Designing an antibody against a Luteimonas DUF2188 protein

This site poses a problem of mixed chemistry. Exposed aromatic rings lie among charged and polar groups on a helix, beside a strand rich in valine, so a binder must cover greasy surface without stranding hydrogen-bonding groups. The target was a DUF2188 domain-containing protein from Luteimonas, and the binder an antibody Fv with a heavy chain (HC) and a light chain (LC). All structures and binding outcomes here were computed from models of the complex, not measured.

Target sequence: MSRELIEIEAVGDGWLVRSGDACQVFVTKFQAIEQAYMLATRRYVQTGCPTGVQVPVSGSGPVIVGTCG

Starting design: VH: EVQLVESGGDLVKPGGSLKLSCAASGFTSEYYLDSWVRQTPDKRLEWVATISGDGSMTYYPDTVKGRFTISRDNAKNTLYLQMSSLKSEDTAMYYCTRESVLYVEEFLEDLYWGQGTSVTVSS VL: NIMMTQSPSSLAVSAGEKVTMNCKSSQSLFNILFGKNSLAWYQQKPGQSPKLLIYWASTRDSGVPDRFTGSGSGTDFTLTISSVQTEDLAVYYCHQRLSFSSSTFGGGTKLEIK

A model of the two together, with the target as the first chain:
């Protein structure tokens, strides 16, 4: 069973949260993180599919920082 | 190496105002929350405010909402707590804290407390 | 609002004895995002600020002696000190942070050494 990653990415003037084909841009990275955590939790509860959140970290690149399942 | 230092605690009268400061140094994380936590004379610990590292998100319990304002100046690496309409029950040692918002083991152990600054509200 | 209740409020034991103290939350502290309970234990020695001992209910912070053990899940948690030392004189607090907007401490358990 593969894990669905909710991905956060810095873009232009904002922060993109991507979940499969869907995406939404937020003004700040903390808004994006909070929404990504909520989405990963909600998706897992609704579908039973393992989920996770990936965040860009300066100097390290993308890091998986939270997982459901 | 990493350090949080509170200041600005004082004796004030009921109804008065006071601004606390917390200087942060030695930190490298970009993904953190800063909080104020107070310890009353009976040794109970009570959370009073939280702010995100970029200042975009703030949270308060009902006990201080509308009276206390958390803010930050990232150019100075300094956290603030503006307190107004002070009551005797606000008498406490005020600590600032910093913690990670990333839910991985290597980041969760980054939880730091300052030494505290004393606030007394008395007539 | 999540309530945290600690028991006992105080206890006194001889050095070398085993100590158990309890923490109960009004709702589950299980964090689905990490599969762990968002419960920490703090030690506060006289005249000092609180120091983290245990996070995620059972993980010791760096440098914490292995005589300190955290256990439990959901709403019921326990801190055990297997052989109390004189330097363990402190008040012990449990703490929850289930979300960015929620933070609650228990009332504390004062440990005294006879």
């Amino acid at each position: 069973m593969s894990r669905e990653l909710i991905e956060i990415e810095a873009v232009g003037d904002g922060w993109l949260v991507r979940s499969g084909d869907a995406c939404q841009v937020f003004v700040t990275k903390f808004q994006a993180i909070e929404q990504a955590y909520m989405l990963a939790t909600r998706r897992y509860v609704q579908t039973g599919c393992p989920t996770g959140v990936q965040v860009p970290v300066s100097g390290s690149g993308p890091v998986i920082v939270g997982t459901c399942g | 190496e990493v350090q949080l230092v509170e200041s600005g605690g004082d004796l004030v009268k009921p109804g008065g105002s006071l601004k606390l400061s917390c200087a942060a140094s030695g930190f490298t994380s970009e993904y953190y929350l800063d909080s104020w936590v107070r310890q009353t004379p009976d040794k109970r610990l009570e959370w009073v405010a939280t702010i995100s590292g970029d200042g975009s998100m703030t949270y308060y319990p009902d006990t201080v909402k509308g009276r206390f304002t958390i803010s930050r100046d990232n150019a100075k690496n300094t956290l603030y707590l503006q307190m107004s309409s002070l009551k005797s029950e606000d008498t406490a040692m005020y600590y600032c804290t910093r913690e990670s918002v990333l839910y991985v083991e290597e980041f969760l152990e980054d939880l730091y407390w300052g030494q505290g600054t004393s606030v007394t509200v008395s007539s | 609002n999540i309530m945290m209740t600690q028991s006992p409020s105080s206890l006194a034991v001889s050095a070398g004895e085993k100590v158990t103290m309890n923490c109960k939350s009004s709702q589950s502290l299980f964090n689905i995002l990490f599969g762990k309970n968002s419960l920490a234990w703090y030690q506060q020695k006289p005249g000092q600020s609180p120091k983290l001992l245990i996070y995620w209910a059972s993980t010791r912070d760096s440098g914490v002696p292995d005589r300190f053990t955290g256990s439990g899940s959901g709403t019921d948690f326990t801190l055990t000190i297997s052989s109390v030392q004189t330097e363990d004189l402190a008040v012990y607090y449990c703490h929850q942070r289930l979300s960015f907007s929620s933070s609650t401490f228990g009332g504390g358990t004062k440990l005294e050494i006879k």

Numbering runs sequentially along each chain, and residues without an HC or LC label belong to the target. At the start, HC CDR1 lay against Lys29 and the strand around Pro56, HC CDR2 met Thr28, Phe30 and Glu34, and HC CDR3 reached from Phe30 to Val65. The LC covered Tyr37, Tyr44 and Cys68. Each mutant was made from the running best and compared with it.

The first mutant combined HC D54H and Y103L and was predicted to bind worse. HC Asp54 had rested against Phe30, while HC Tyr103 in CDR3 only grazed Val65. The mutant could not be placed reliably, so neither substitution could be singled out.

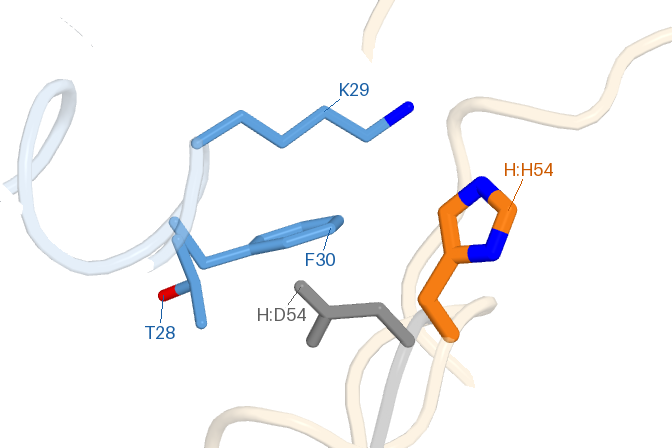
HC D54H overlaid on the earlier pose near Thr28, Lys29 and Phe30, with the old side chain gray, the new one orange and target residues blue. In every panel, a dashed line is a polar contact in that particular model; some don't hold up in repeat predictions, and the text doesn't count them.

HC Y103W with LC I32N and L33N was less likely to bind, by the model. In CDR1, LC Ile32 had touched Thr41, Tyr44 and Cys68, and LC Leu33 had touched Tyr37 and Cys68. No dependable pose emerged. Polar amides may suit this largely nonpolar patch poorly, though the bulkier tryptophan could also have contributed.

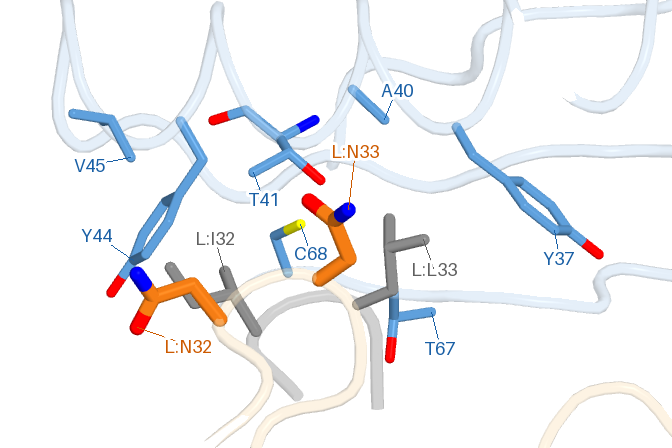
LC I32N and L33N overlaid on the earlier pose beside Tyr37, Thr41, Tyr44 and Cys68.

HC L111A left predicted binding about the same. Neither side chain at this CDR3 position made a lasting target contact, and the loss of contact between LC Phe100 and Tyr37 carried no evident cost.

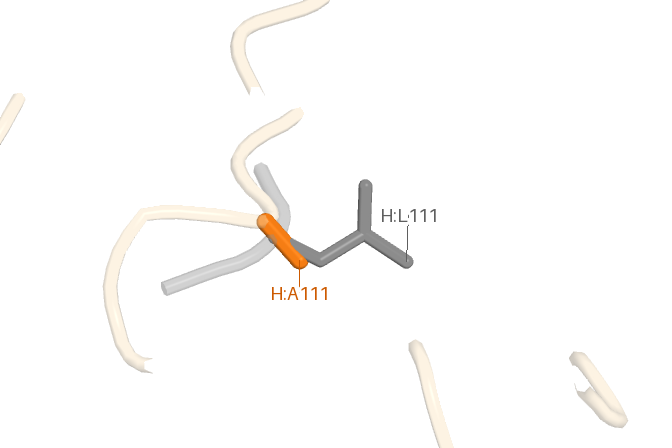
HC L111A, with no target residue close enough to draw.

HC V104I was predicted to be harmless. Both branched hydrocarbons lay against Val65, so the extra carbon in CDR3 apparently added little.

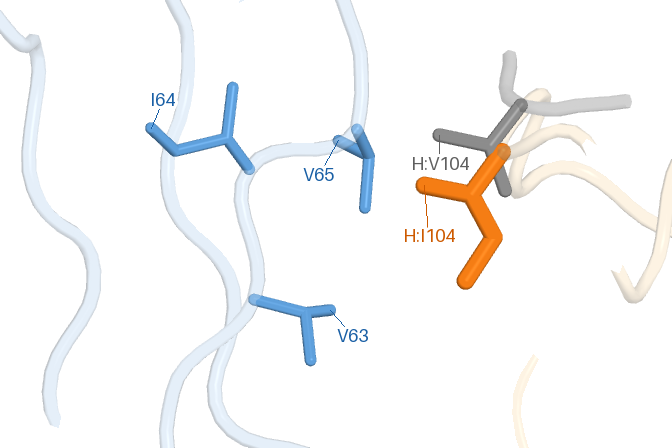
HC V104I beside Val63, Ile64 and Val65.

With HC Y103P, predicted binding again hardly changed. A glancing contact with Val65 gave way to one with Tyr37, suggesting that this design relied little on the tyrosine ring.

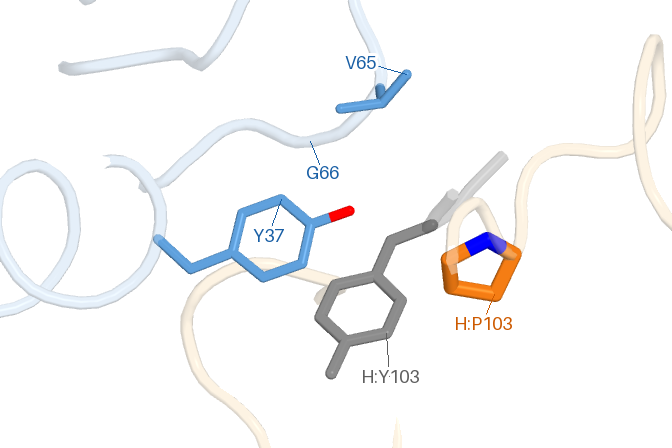
HC Y103P near Tyr37, Val65 and Gly66.

Together, HC M57L, V101I and L111A were predicted to boost binding, and this mutant became the running best. HC Met57 had only skimmed Phe30, Gln31 and Glu34, whereas leucine settled against Phe30. HC Ile101 kept the valine's Phe30 contact and backbone hydrogen bond to Tyr37, and also reached Ile33. HC Ala111 remained out of contact, while HC Val104 gained Val63. Better hydrophobic coverage around Phe30 is a plausible explanation, but neither of the substitutions there was tested alone.

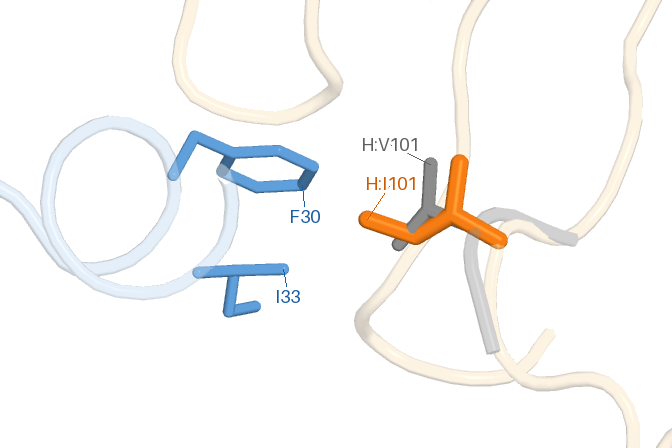
HC V101I beside Phe30 and Ile33.

HC S52D made binding more likely, by the model, and was carried forward. Both serine and aspartate touched Phe30, but their CDR2 neighbors gained contacts: HC Asp54 with Thr28, HC Ser56 with Gln31, and HC Leu57 with Glu34. Meanwhile, HC Glu30 lost its salt bridge to Lys29, and HC Tyr31 eased away from Pro56 and Val57. A carboxylate is no natural partner for a phenyl face, so the benefit may have come from how the loop was seated.

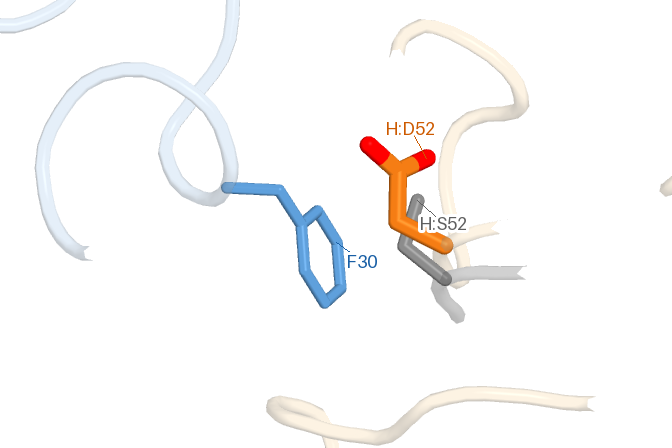
HC S52D next to Phe30.

HC V104T made no appreciable difference to predicted binding. Threonine has valine's shape with a hydroxyl replacing a methyl, and it kept the Val65 contact. Elsewhere, HC Glu30 gained a backbone hydrogen bond to Lys29.

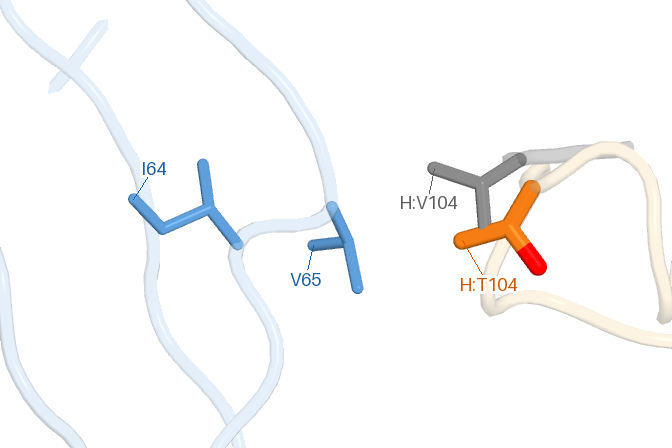
HC V104T beside Ile64 and Val65.

The pair HC D52L and G53K was predicted to be severely harmful. HC Asp52 had lain against Phe30 and HC Gly53 had brushed it, but the mutant had no trustworthy pose. Larger side chains may have crowded the ring, or the CDR2 turn may have needed glycine's flexibility.

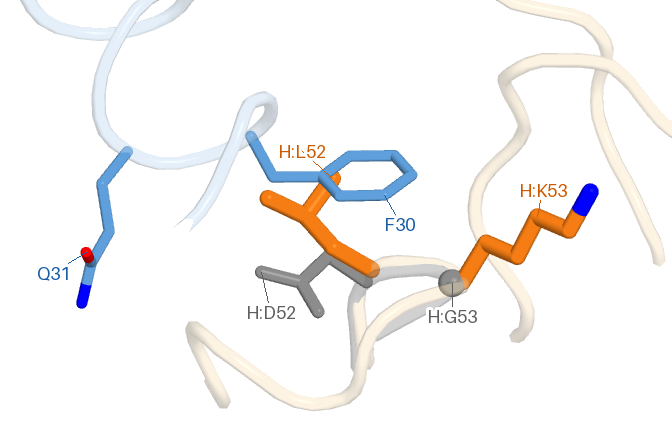
HC D52L and G53K overlaid on the earlier pose near Phe30 and Gln31.

The mutant carrying HC D110E and LC I32L was predicted to bind better and became the running best. Neither acid at HC position 110 held a target contact. LC Leu32 kept Tyr44 but gave up Thr41 and Cys68. Elsewhere, HC Tyr103 formed a backbone-to-backbone hydrogen bond with Gly66 and HC Glu30 moved against Ser58, while HC Ile101 lost Ile33 and LC Leu33 loosened against Val53 and Thr67. The new backbone pairing may have helped, but the contacts did not reveal which substitution mattered.

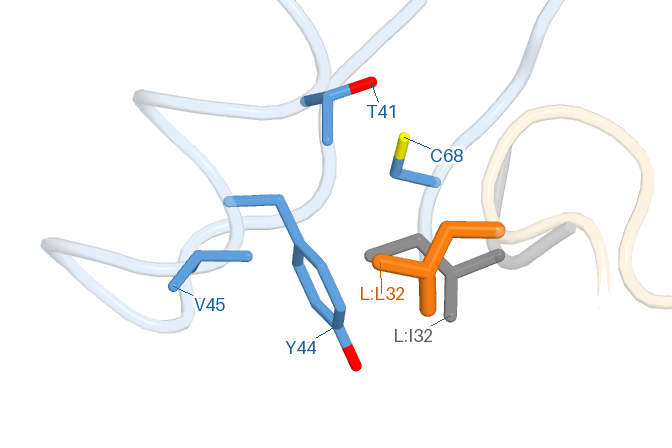
LC I32L among Thr41, Tyr44, Val45 and Cys68.

Combining HC D52S, I101V and V104T was predicted to diminish binding greatly. HC Ser52 still touched Phe30, but the contacts of HC Asp54 with Thr28 and HC Ser56 with Gln31 disappeared. HC Val101 kept its hydrogen bond to Tyr37 and lost Phe30, while HC Thr104 stayed on Val65. The hold around Phe30 seemed to have slackened on both sides.

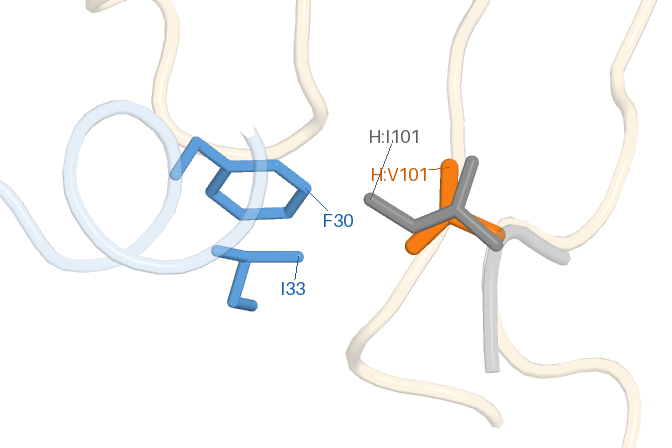
HC I101V near Phe30 and Ile33.

HC V104T alone, on the current running best, was predicted to be harmful. The Val65 contact survived, but HC Tyr103 lost its packing with Tyr37, and HC Tyr31 withdrew from Ile33 and Val55. Since this substitution had been neutral earlier, any cost of a hydroxyl beside the greasy strand apparently depended on the surrounding design.

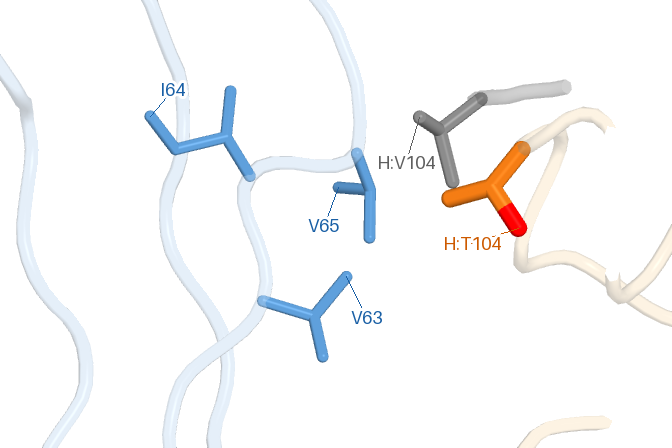
HC V104T alongside Val63, Ile64 and Val65.

HC L108P lowered the modeled likelihood of binding. Neither residue steadily touched the target, yet HC Tyr103 lost its Tyr37 packing and its hydrogen bond with Gly66, even as LC CDR1 gained contacts. Proline restricts the backbone and may have reshaped HC CDR3 from a distance.

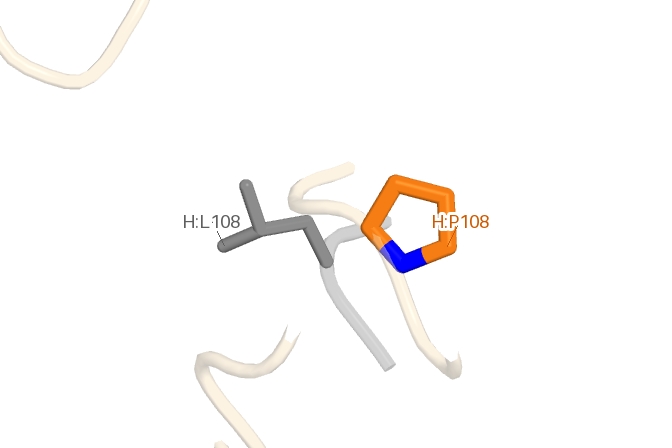
HC L108P, with no target residue within drawing range.

With HC D52S and V104T together, the design was predicted to bind far worse. The new side chains still met Phe30 and Val65, respectively, and the salt bridge to Lys29 returned, but the same CDR2 contacts with Thr28 and Gln31 vanished again. The decline exceeded that of HC V104T alone, supporting a role for HC Asp52 in seating the loop.

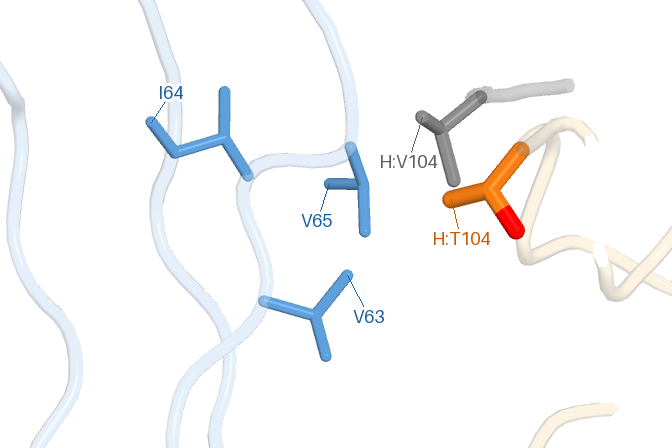
HC V104T shown with Val63, Ile64 and Val65.

HC D54E and L102V with LC L33M made binding much less likely, by the model. HC Glu54 kept Phe30 but traded Thr28 for Lys29, hydrogen bonding to its backbone. HC Val102 retained Val65, and the longer LC Met33 spread onto Ala40 and Val53. However, HC Tyr103 lost its Tyr37 packing and Gly66 bond, and HC Phe107 left Val63. Local gains may have come at the expense of the HC CDR3 fit, with no single substitution identifiable as the cause.

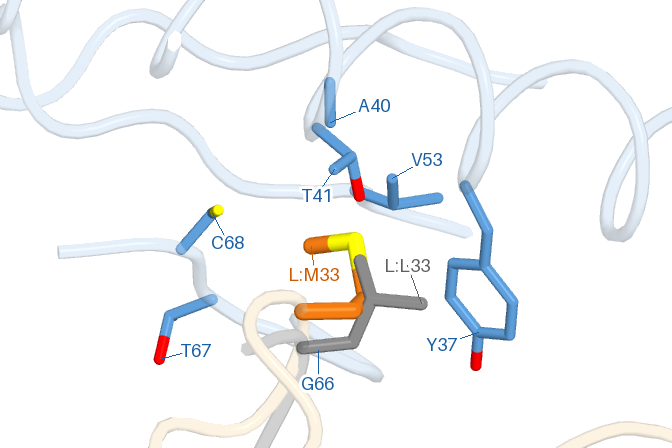
LC L33M among Tyr37, Ala40, Val53, Thr67 and Cys68.

HC S56N and L102G with LC L32P sharply diminished predicted binding. HC Ser56 had hydrogen bonded to Thr28, HC Leu102 had covered Val65, and LC Leu32 had leaned on Tyr44. No convincing pose was found. Glycine removes a hydrophobic side chain and proline constrains a loop, but their effects could not be separated from the asparagine's.

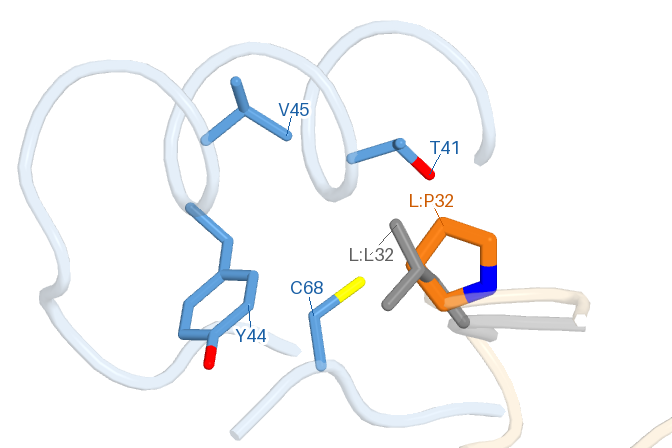
LC L32P near Thr41, Tyr44, Val45 and Cys68.

The best design overall carried HC S52D, M57L, V101I, D110E and L111A with LC I32L. It was predicted to bind far better than the start, with moderate confidence in the modeled interface.

Final design: VH: EVQLVESGGDLVKPGGSLKLSCAASGFTSEYYLDSWVRQTPDKRLEWVATIDGDGSLTYYPDTVKGRFTISRDNAKNTLYLQMSSLKSEDTAMYYCTRESILYVEEFLEEAYWGQGTSVTVSS VL: NIMMTQSPSSLAVSAGEKVTMNCKSSQSLFNLLFGKNSLAWYQQKPGQSPKLLIYWASTRDSGVPDRFTGSGSGTDFTLTISSVQTEDLAVYYCHQRLSFSSSTFGGGTKLEIK

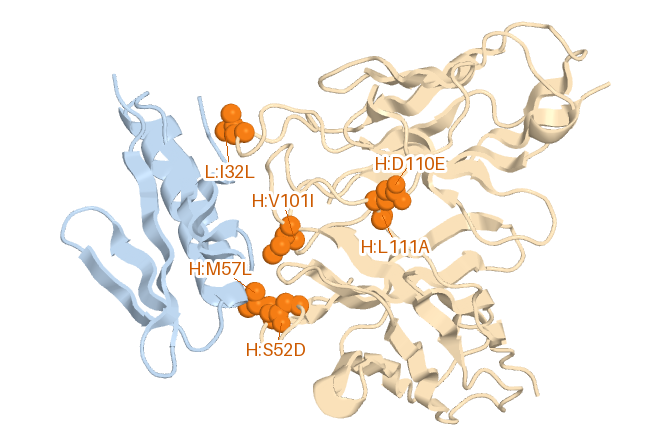
The final complex, with the target pale blue, the binder pale orange and side chains that differ from the start as orange spheres.

The predictions favor surrounding Phe30 with aliphatic side chains at HC 57 and 101, alongside a compact, polar CDR2. Aspartate at HC 52 has the clearest individual support, while HC Ser56 and Tyr59 supply hydrogen bonds to Thr28 and Glu34. HC Glu30 and Tyr31 hold Ser58 and the Pro56 backbone, and the Lys29 salt bridge appears dispensable.

Along the strand, the models favor hydrophobic HC Leu102, Val104 and Phe107 over Val65, Val63 and Val57. Leucines at LC 32 and 33, with LC Phe100, cover Tyr44, Cys68 and Tyr37, while backbone hydrogen bonds from HC Tyr103 and LC Leu33 secure Gly66 and Thr67. In this final setting, the predictions argue against serine at HC 52, threonine at HC 104 and proline at HC 108. Bulky residues at HC 52 and 53 and asparagines at LC 32 and 33 also look unfavorable, though they were tested only in combinations.